# A nanobody against a bacterial SRPBCC family protein

The starting design was a 112-residue nanobody that sat across loops and a neighbouring helix of its target, a bacterial SRPBCC family protein. All structures and binding outcomes here were predicted by computer, and none was measured.

Target sequence: MDDGFAHITSVHSSCMPEKAFARLSDLSQLTDWNFNLKEIQMMGENLARGVLKLNGESILIRLSMDQEMRILHFHLGNSMDSLIPRIMIRVLSHSFQGESTTGCVITMIAWKVAGMDEERWRGLKAAHEYEILQIKAILESKEC

Starting nanobody: EVQLVESGGGLVQAGGSLRLSCVASGITELSKFMAWYRQPPGNERDWVATIFFGSTLYADSVKGRFTVSRDNAKNTLYLQMNSLEPEDTATYYCWDILNDIWGQGTLVTVSS

Co-folded model of the target and the binder:
């Protein structure tokens, strides 16, 4: 049952966890897997402006990272003072799950904002199921 | 290759209706992330409506008047436009966002 607060999806990848983390932490290449962005312009370290394909509007993206735990936390908003946490990605080594092979599990969490259109939220959840597969494809093609 | 072909444009009086079609070829099923954009004469393309993984979203200027739908058996995306206004005059494009393919556009002219 979906209680409407968050959406969680994950995928296995043969990509080395440190390479997966490095690749996913590069905001300049965000459009390669986030298909709702058509442009990205870096505004500084871990800050960018993007254009949404969904409706053509501009958005700011700030990335916070925890290197040790390999956590990526994306904050989104229309201005610097309106950035809120929306997406988290964690890269977890297979060795922490008892696997003997090189690789990782990539988990993406999206949080619903208060007052978000229910149709938009439903579509976003479905889109993330597709995006996590795109992430896997990119990491396993040539980027790793 | 994937192609999108729009049709259904034409001249219509204010208050009238039109239904635009966007037929996709070269694919086995319509993309789950598609949109309608329009380009008024002398202006940039403006967002109209989006089908986004089963959800539909509309620009404020068309909400309540326009409806997006799809027929997966015909690989066709539709835009039903009711209560047309002169400000709706534009070339209408469909966009397959996941494959990044645009159609050629179809002209809609709304006379006052």
């Amino acid at each position: 049952m979906d209680d409407g607060f968050a959406h969680i999806t994950s995928v296995h990848s043969s990509c080395m966890p440190e390479k997966a983390f490095a690749r996913l932490s590069d905001l300049s290449q965000l459009t390669d897997w986030n298909f709702n962005l058509k442009e990205i312009q870096m505004m500084g370290e871990n800050l960018a402006r993007g254009v949404l394909k969904l409706n053509g509007e501009s958005i700011l993206i700030r990335l916070s990272m925890d290197q040790e735990m390999r956590i990526l936390h994306f904050h989104l908003g229309n201005s610097m003072d309106s950035l809120i946490p929306r997406i988290m990605i964690r890269v977890l080594s297979h060795s922490f799950q008892g696997e003997s092979t090189t690789g990782c599990v990539i988990t993406m969490i999206a949080w619903k904002v208060a007052g978000m259109d229910e149709e938009r939220w439903r579509g976003l959840k479905a889109a993330h199921e597709y995006e996590i597969l795109q992430i896997k494809a990119i990491l396993e093609s040539k980027e790793c | 290759e994937v192609q999108l072909v729009e049709s259904g444009g034409g001249l219509v009086q204010a208050g009238g209706s039109l239904r635009l079609s966007c037929v996709a070829s070269g694919i086995t099923e319509l993309s789950k992330f598609m949109a309608w954009y329009r380009q008024p004469p002398g202006n940039e393309r403006d967002w109209v409506a989006t089908i986004f993984f089963g959800s539909t979203l509309y620009a404020d200027s068309v909400k309540g008047r326009f409806t997006v739908s799809r027929d997966n058996a015909k690989n066709t995306l539709y835009l039903q436009m009711n209560s047309l206004e002169p400000e709706d005059t534009a070339t209408y494009y469909c966009w397959d966002i996941l494959n990044d393919i645009w159609g050629q556009g179809t002209l809609v002219t709304v006379s006052s």

Numbering runs sequentially along each chain, without an antibody scheme. The target's Leu54 lay among binder residues Phe33, Trp47, Thr50, Phe52 and Leu57, with Trp47 and Thr50 hydrogen-bonded to its backbone. The binder's CDR2 followed the target helix from Glu119 to Tyr130, while CDR3 met the target's Phe35, Lys53 and Tyr130. Each candidate was built on and compared with the best design so far, called the baseline.

## 1. Positions 55 and 57

The first candidate changed the binder's serine 55 to alanine and leucine 57 to isoleucine. The serine had hydrogen-bonded to target Glu119 and Gly123, and the leucine had touched target Leu54 and Arg120.

In silico, it far outperformed the start and became the baseline. Ala55 rested against Glu119, Ile57 kept the leucine's partners, and the backbone of binder Thr56 gained a hydrogen bond to Glu119. CDR2 may have settled better against the helix, though neither edit was tested alone.

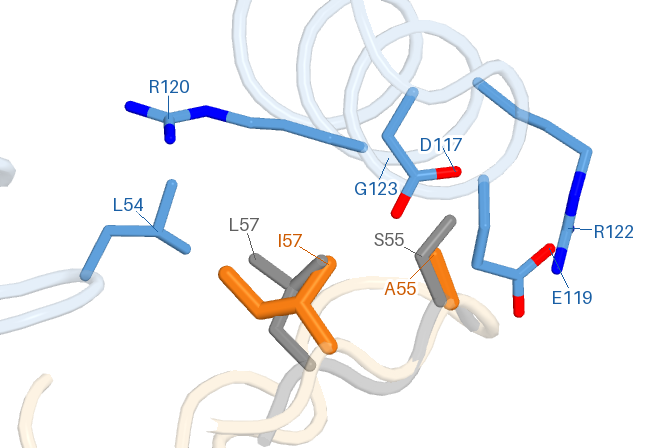
Serine 55 to alanine and leucine 57 to isoleucine (old side chains gray, new orange), with target Leu54, Glu119 and Arg120 (blue). Here and below, any dashes link polar atoms that lie close in one sampled model; only those that persist from model to model count as bonds in the text.

## 2. Positions 33 and 53

Next came phenylalanine 33 to isoleucine and phenylalanine 53 to methionine. The first ring had touched target Phe35, Lys53 and Leu54, and the second Phe35, Ala126, Ala127 and Tyr130.

The candidate underperformed the baseline by a wide margin and could not be placed reliably. Aliphatic side chains may have been poor substitutes for one or both flat rings.

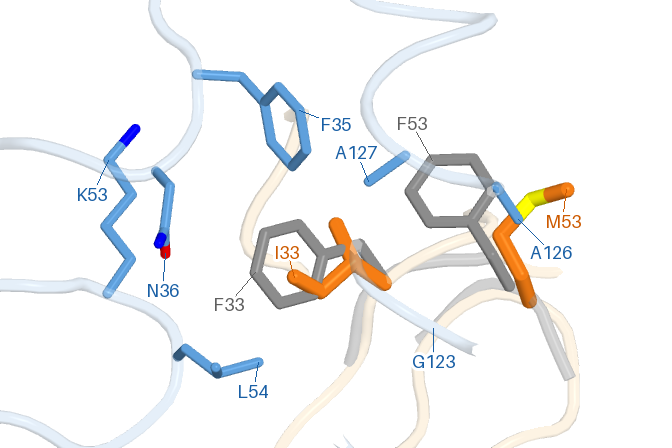
Phenylalanine 33 to isoleucine and phenylalanine 53 to methionine, overlaid on the earlier pose near target Phe35, Leu54 and Ala127.

## 3. Positions 33 and 55

This candidate paired phenylalanine 33 to glutamine with alanine 55 to valine. The ring had lain against target Phe35, Lys53 and Leu54, and the alanine against Glu119.

It heavily underperformed, leaving its position on the target uncertain. A polar amide probably suited the ring's greasy surroundings poorly, although the branched valine could also have contributed.

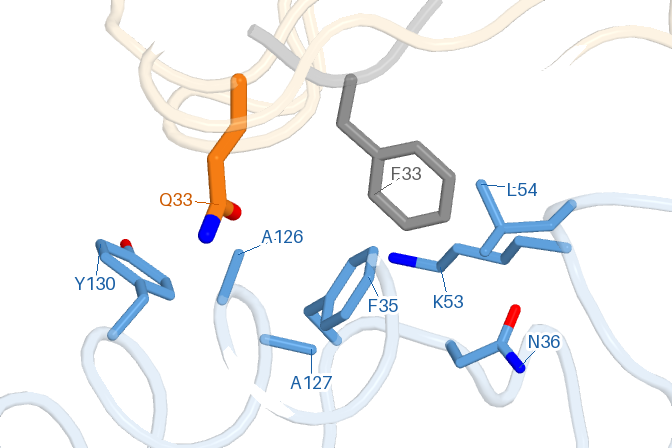
Phenylalanine 33 to glutamine, with target Phe35, Lys53 and Leu54.

## 4. Positions 50 and 54

The edits were threonine 50 to serine and glycine 54 to arginine. The threonine had touched and hydrogen-bonded to target Leu54, while the glycine's backbone had bonded to target Arg122.

The baseline far outperformed this pair in silico. Ser50 preserved the threonine's contacts, but Arg54 only grazed target Glu119. The Arg122 bond disappeared, as did binder Thr56's bond to Glu119 and binder Phe33's contact with Leu54. New contacts elsewhere, including one from framework Tyr37 to target Lys53, suggested a shifted fit.

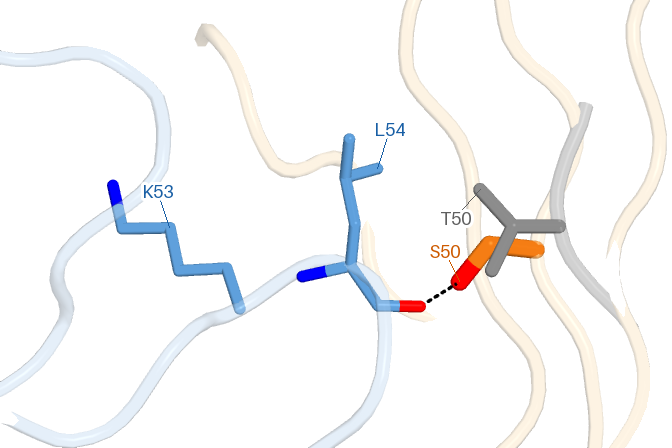
Threonine 50 to serine, with target Lys53 and Leu54.

## 5. Positions 95 and 98

In CDR3, tryptophan 95 to threonine accompanied leucine 98 to asparagine. The tryptophan had leaned on target Lys38 and Lys53, and the leucine on Phe35 and Tyr130.

This candidate outperformed the baseline in silico, and both edits were carried forward. Thr95 had no lasting target contact, while Asn98 hydrogen-bonded to Lys53. A polar partner for the lysine may have helped, as may removal of the bulky indole.

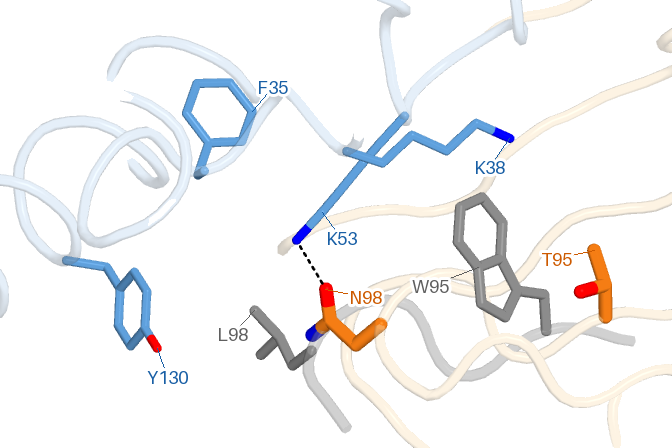
Tryptophan 95 to threonine and leucine 98 to asparagine, with target Phe35, Lys38, Lys53 and Tyr130.

## 6. Positions 53 and 54

Two neighbours grew, phenylalanine 53 to tryptophan and glycine 54 to tyrosine. The phenylalanine had covered target Ala126, Ala127 and Tyr130, beside the glycine's bond to Arg122.

Together they greatly underperformed. Trp53 kept the ring's partners and added target Phe35, while Tyr54 lay against Arg122 and Ala126 without the backbone bond. Extra contact evidently was not enough, perhaps because the turn depended on glycine's flexibility.

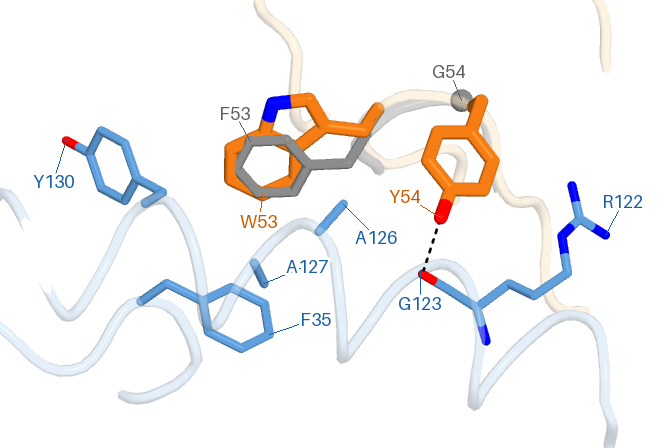
Phenylalanine 53 to tryptophan and glycine 54 to tyrosine, with target Phe35, Arg122, Ala126 and Tyr130.

## 7. Positions 50 and 53

Threonine 50 to isoleucine was combined with phenylalanine 53 to tyrosine. The threonine had bonded to target Leu54's backbone, and the ring had met Ala126, Ala127 and Tyr130.

The candidate underperformed severely, and no dependable pose emerged. Isoleucine lacks a hydrogen-bonding hydroxyl, whereas tyrosine would have brought one to a largely nonpolar patch. Either could explain the decline.

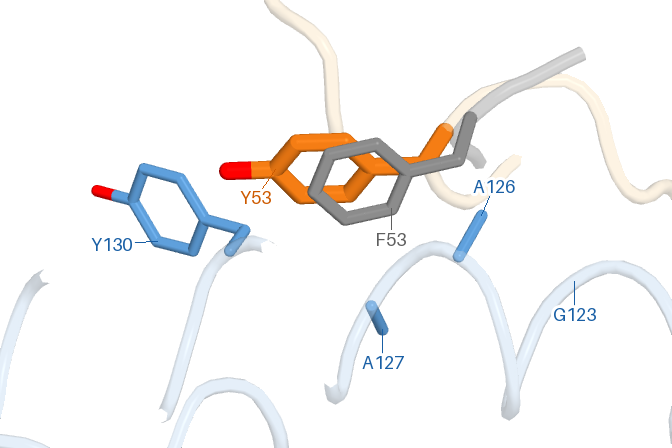
Phenylalanine 53 to tyrosine, overlaid on the earlier pose near target Ala126, Ala127 and Tyr130.

## 8. Positions 33 and 53

Here the edits were phenylalanine 33 to tryptophan and phenylalanine 53 to lysine. One ring had touched the target's Phe35, Lys53 and Leu54, and the other its helix around Ala127.

In silico, the pair underperformed by a large margin, with no trustworthy placement. Tryptophan may have crowded the loops, or lysine's charge may have been unwelcome against the helix's alanines.

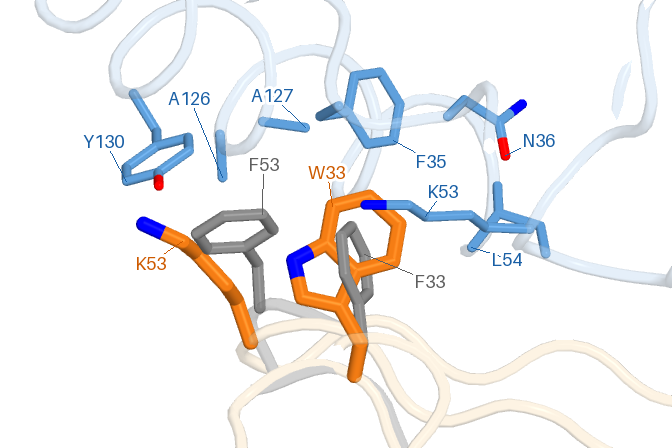
Phenylalanine 33 to tryptophan and phenylalanine 53 to lysine, overlaid on the earlier pose near target Phe35, Leu54 and Tyr130.

## 9. Positions 54 and 97

Glycine 54 to arginine returned, now with isoleucine 97 to leucine. The glycine had bonded to target Arg122, and the isoleucine had touched target Lys53.

The result plainly underperformed the baseline. Leu97 still met Lys53, but Arg54 merely brushed target Glu119 and Arg122. Since the leucine preserved its contact, replacing glycine seemed the likelier cause.

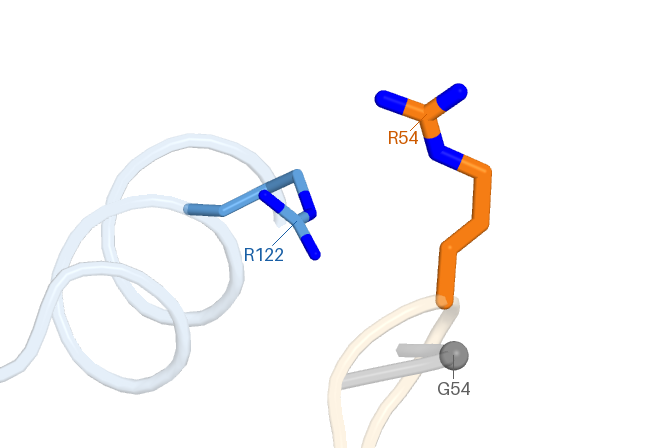
Glycine 54 to arginine, with target Arg122.

## 10. Positions 50 and 56

This candidate changed threonine 50 to methionine and threonine 56 to arginine. The former had hydrogen-bonded to target Leu54, and the latter, through its backbone, to target Glu119.

It sharply underperformed and lacked a convincing pose. Like isoleucine before it, methionine removed the hydroxyl at position 50 and added bulk, a plausible cause that could not be separated from the arginine's effect.

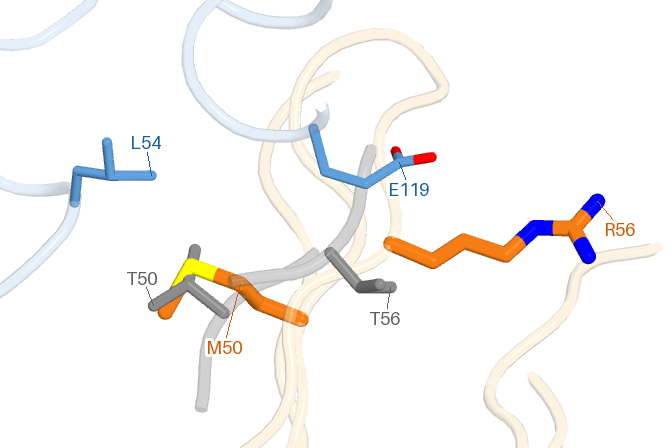
Threonine 50 to methionine and threonine 56 to arginine, with target Leu54 and Glu119.

## 11. Positions 55 and 56

Alanine 55 to tyrosine came with threonine 56 to serine. Both old residues had contacted target Glu119, the threonine through a backbone hydrogen bond.

The candidate roughly matched the baseline in silico and was not carried forward. Tyr55 spread over target Glu119, Arg122 and Gly123, and Ser56 kept the bond, but binder Gly54 lost its own to Arg122. Gains and losses may have cancelled.

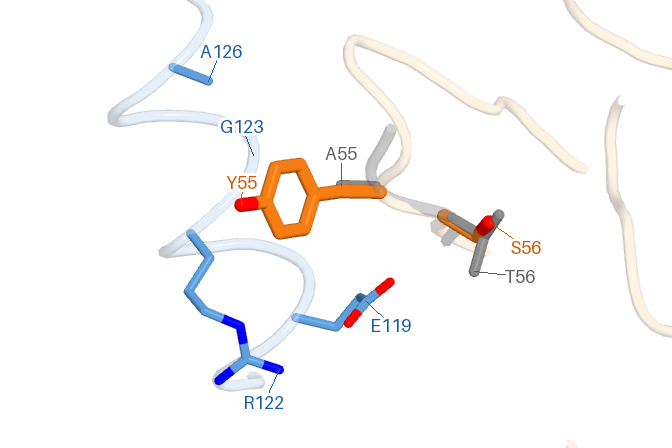
Alanine 55 to tyrosine and threonine 56 to serine, with target Glu119, Arg122 and Gly123.

## 12. Positions 52 and 57

The next edits were phenylalanine 52 to glycine and isoleucine 57 to leucine. The ring had bridged target Leu54, Gly123 and Leu124, and the isoleucine had rested on Arg120.

The baseline far outperformed this candidate, whose placement was unresolved. Leucine 57 had been compatible with the starting pose, so the gap left by the ring was the more probable cause.

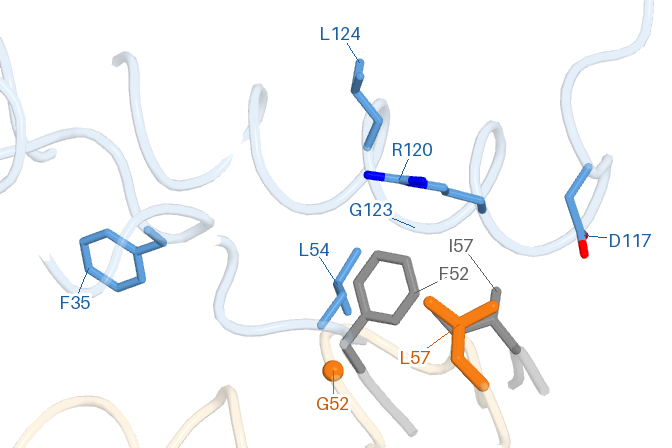
Phenylalanine 52 to glycine and isoleucine 57 to leucine, with target Leu54, Arg120, Gly123 and Leu124.

## 13. Positions 53 and 57

Phenylalanine 53 to lysine was paired with isoleucine 57 to alanine. The ring had covered target Ala126, Ala127 and Tyr130, and the isoleucine had touched Arg120.

This combination greatly underperformed in silico and gave no reliable pose. Both edits removed nonpolar surface facing the helix, which probably loosened the modelled fit.

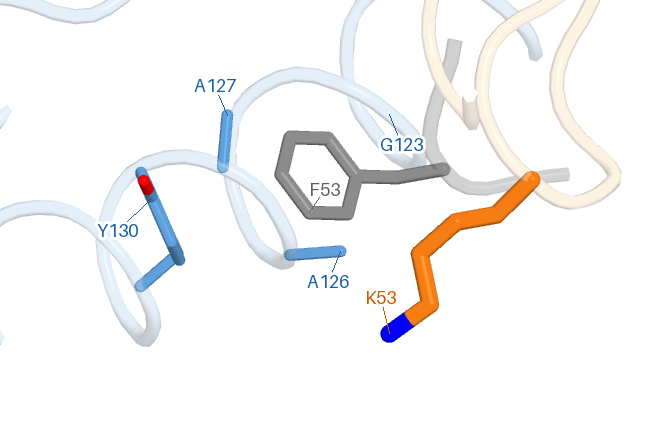
Phenylalanine 53 to lysine, overlaid on the earlier pose near target Ala126, Ala127 and Tyr130.

## 14. Positions 56 and 98

The candidate changed threonine 56 to valine and asparagine 98 to tryptophan. The old residues had hydrogen-bonded to target Glu119 and Lys53, respectively.

It outperformed the baseline in silico and replaced it. Val56 retained the backbone bond, Trp98 traded the Lys53 bond for contact with target Tyr130, and binder Phe52 now reached target Arg120. Added packing may have outweighed the lost bond, though the edits' shares remained unknown.

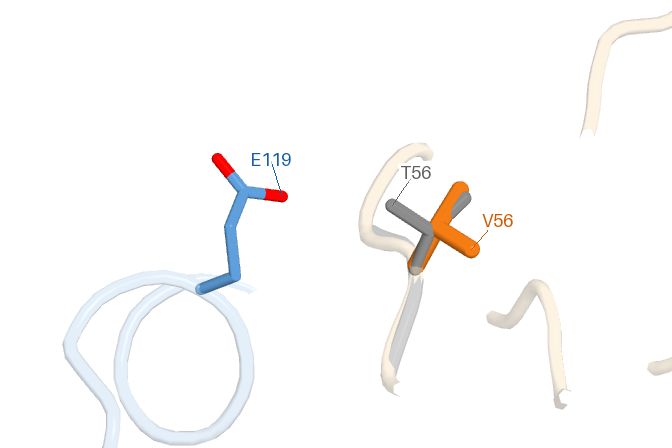
Threonine 56 to valine, with target Glu119.

## 15. Positions 54 and 55

Glycine 54 to glutamine joined alanine 55 to tyrosine. The glycine had bonded to target Arg122, while the alanine had only skimmed Glu119, Arg122 and Gly123.

The pair underperformed by a wide margin. Tyr55 pressed against those three residues, but Gln54 scarcely reached Glu119. Despite new CDR3 contacts, binder Phe33 lost target Lys53 and Leu54, and binder Phe52 lost Arg120. Because Tyr55 had been tolerated earlier, suspicion again fell on replacing glycine.

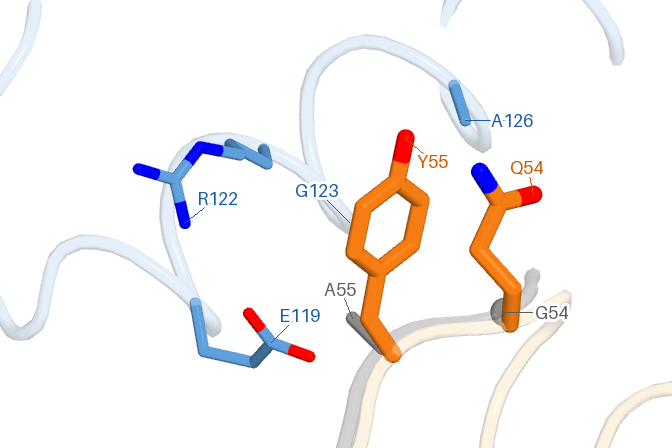
Glycine 54 to glutamine and alanine 55 to tyrosine, with target Glu119, Arg122 and Gly123.

## What the predictions favored

Candidate 14 was the best overall, carrying Ala55, Val56, Ile57, Thr95 and Trp98. It far outperformed the start in silico, with a confidently predicted interface.

Final nanobody: EVQLVESGGGLVQAGGSLRLSCVASGITELSKFMAWYRQPPGNERDWVATIFFGAVIYADSVKGRFTVSRDNAKNTLYLQMNSLEPEDTATYYCTDIWNDIWGQGTLVTVSS

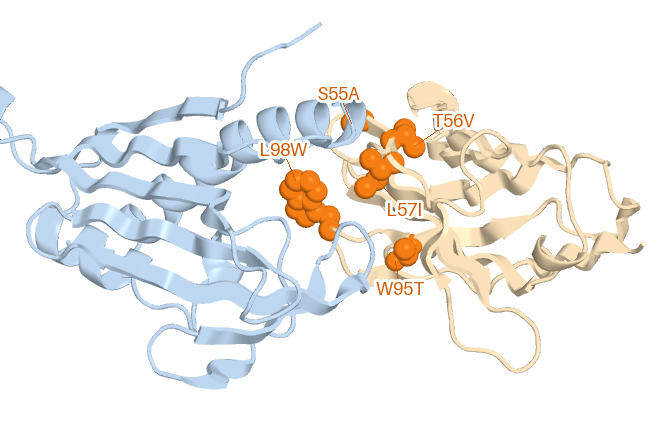
The final complex, with the target pale blue, the binder pale orange and side chains differing from the start as orange spheres.

The predictions favored phenylalanines at binder positions 33, 52 and 53, covering the target's Phe35, Leu54 and helix face. They also favored keeping binder Thr50, which with Trp47 hydrogen-bonded to Leu54's backbone, and Gly54 in the CDR2 turn. Binder Ile57, Ile97 and Trp98 supplied nonpolar contact around this core. There was more latitude at position 55, where alanine or tyrosine served, and at 56, where threonine, serine and valine all kept the backbone bond to target Glu119.

Although paired edits left individual causes uncertain, the predictions argued against replacing the three phenylalanines, even with other aromatics, putting a larger nonpolar residue at position 50, or adding a bulky side chain at position 54.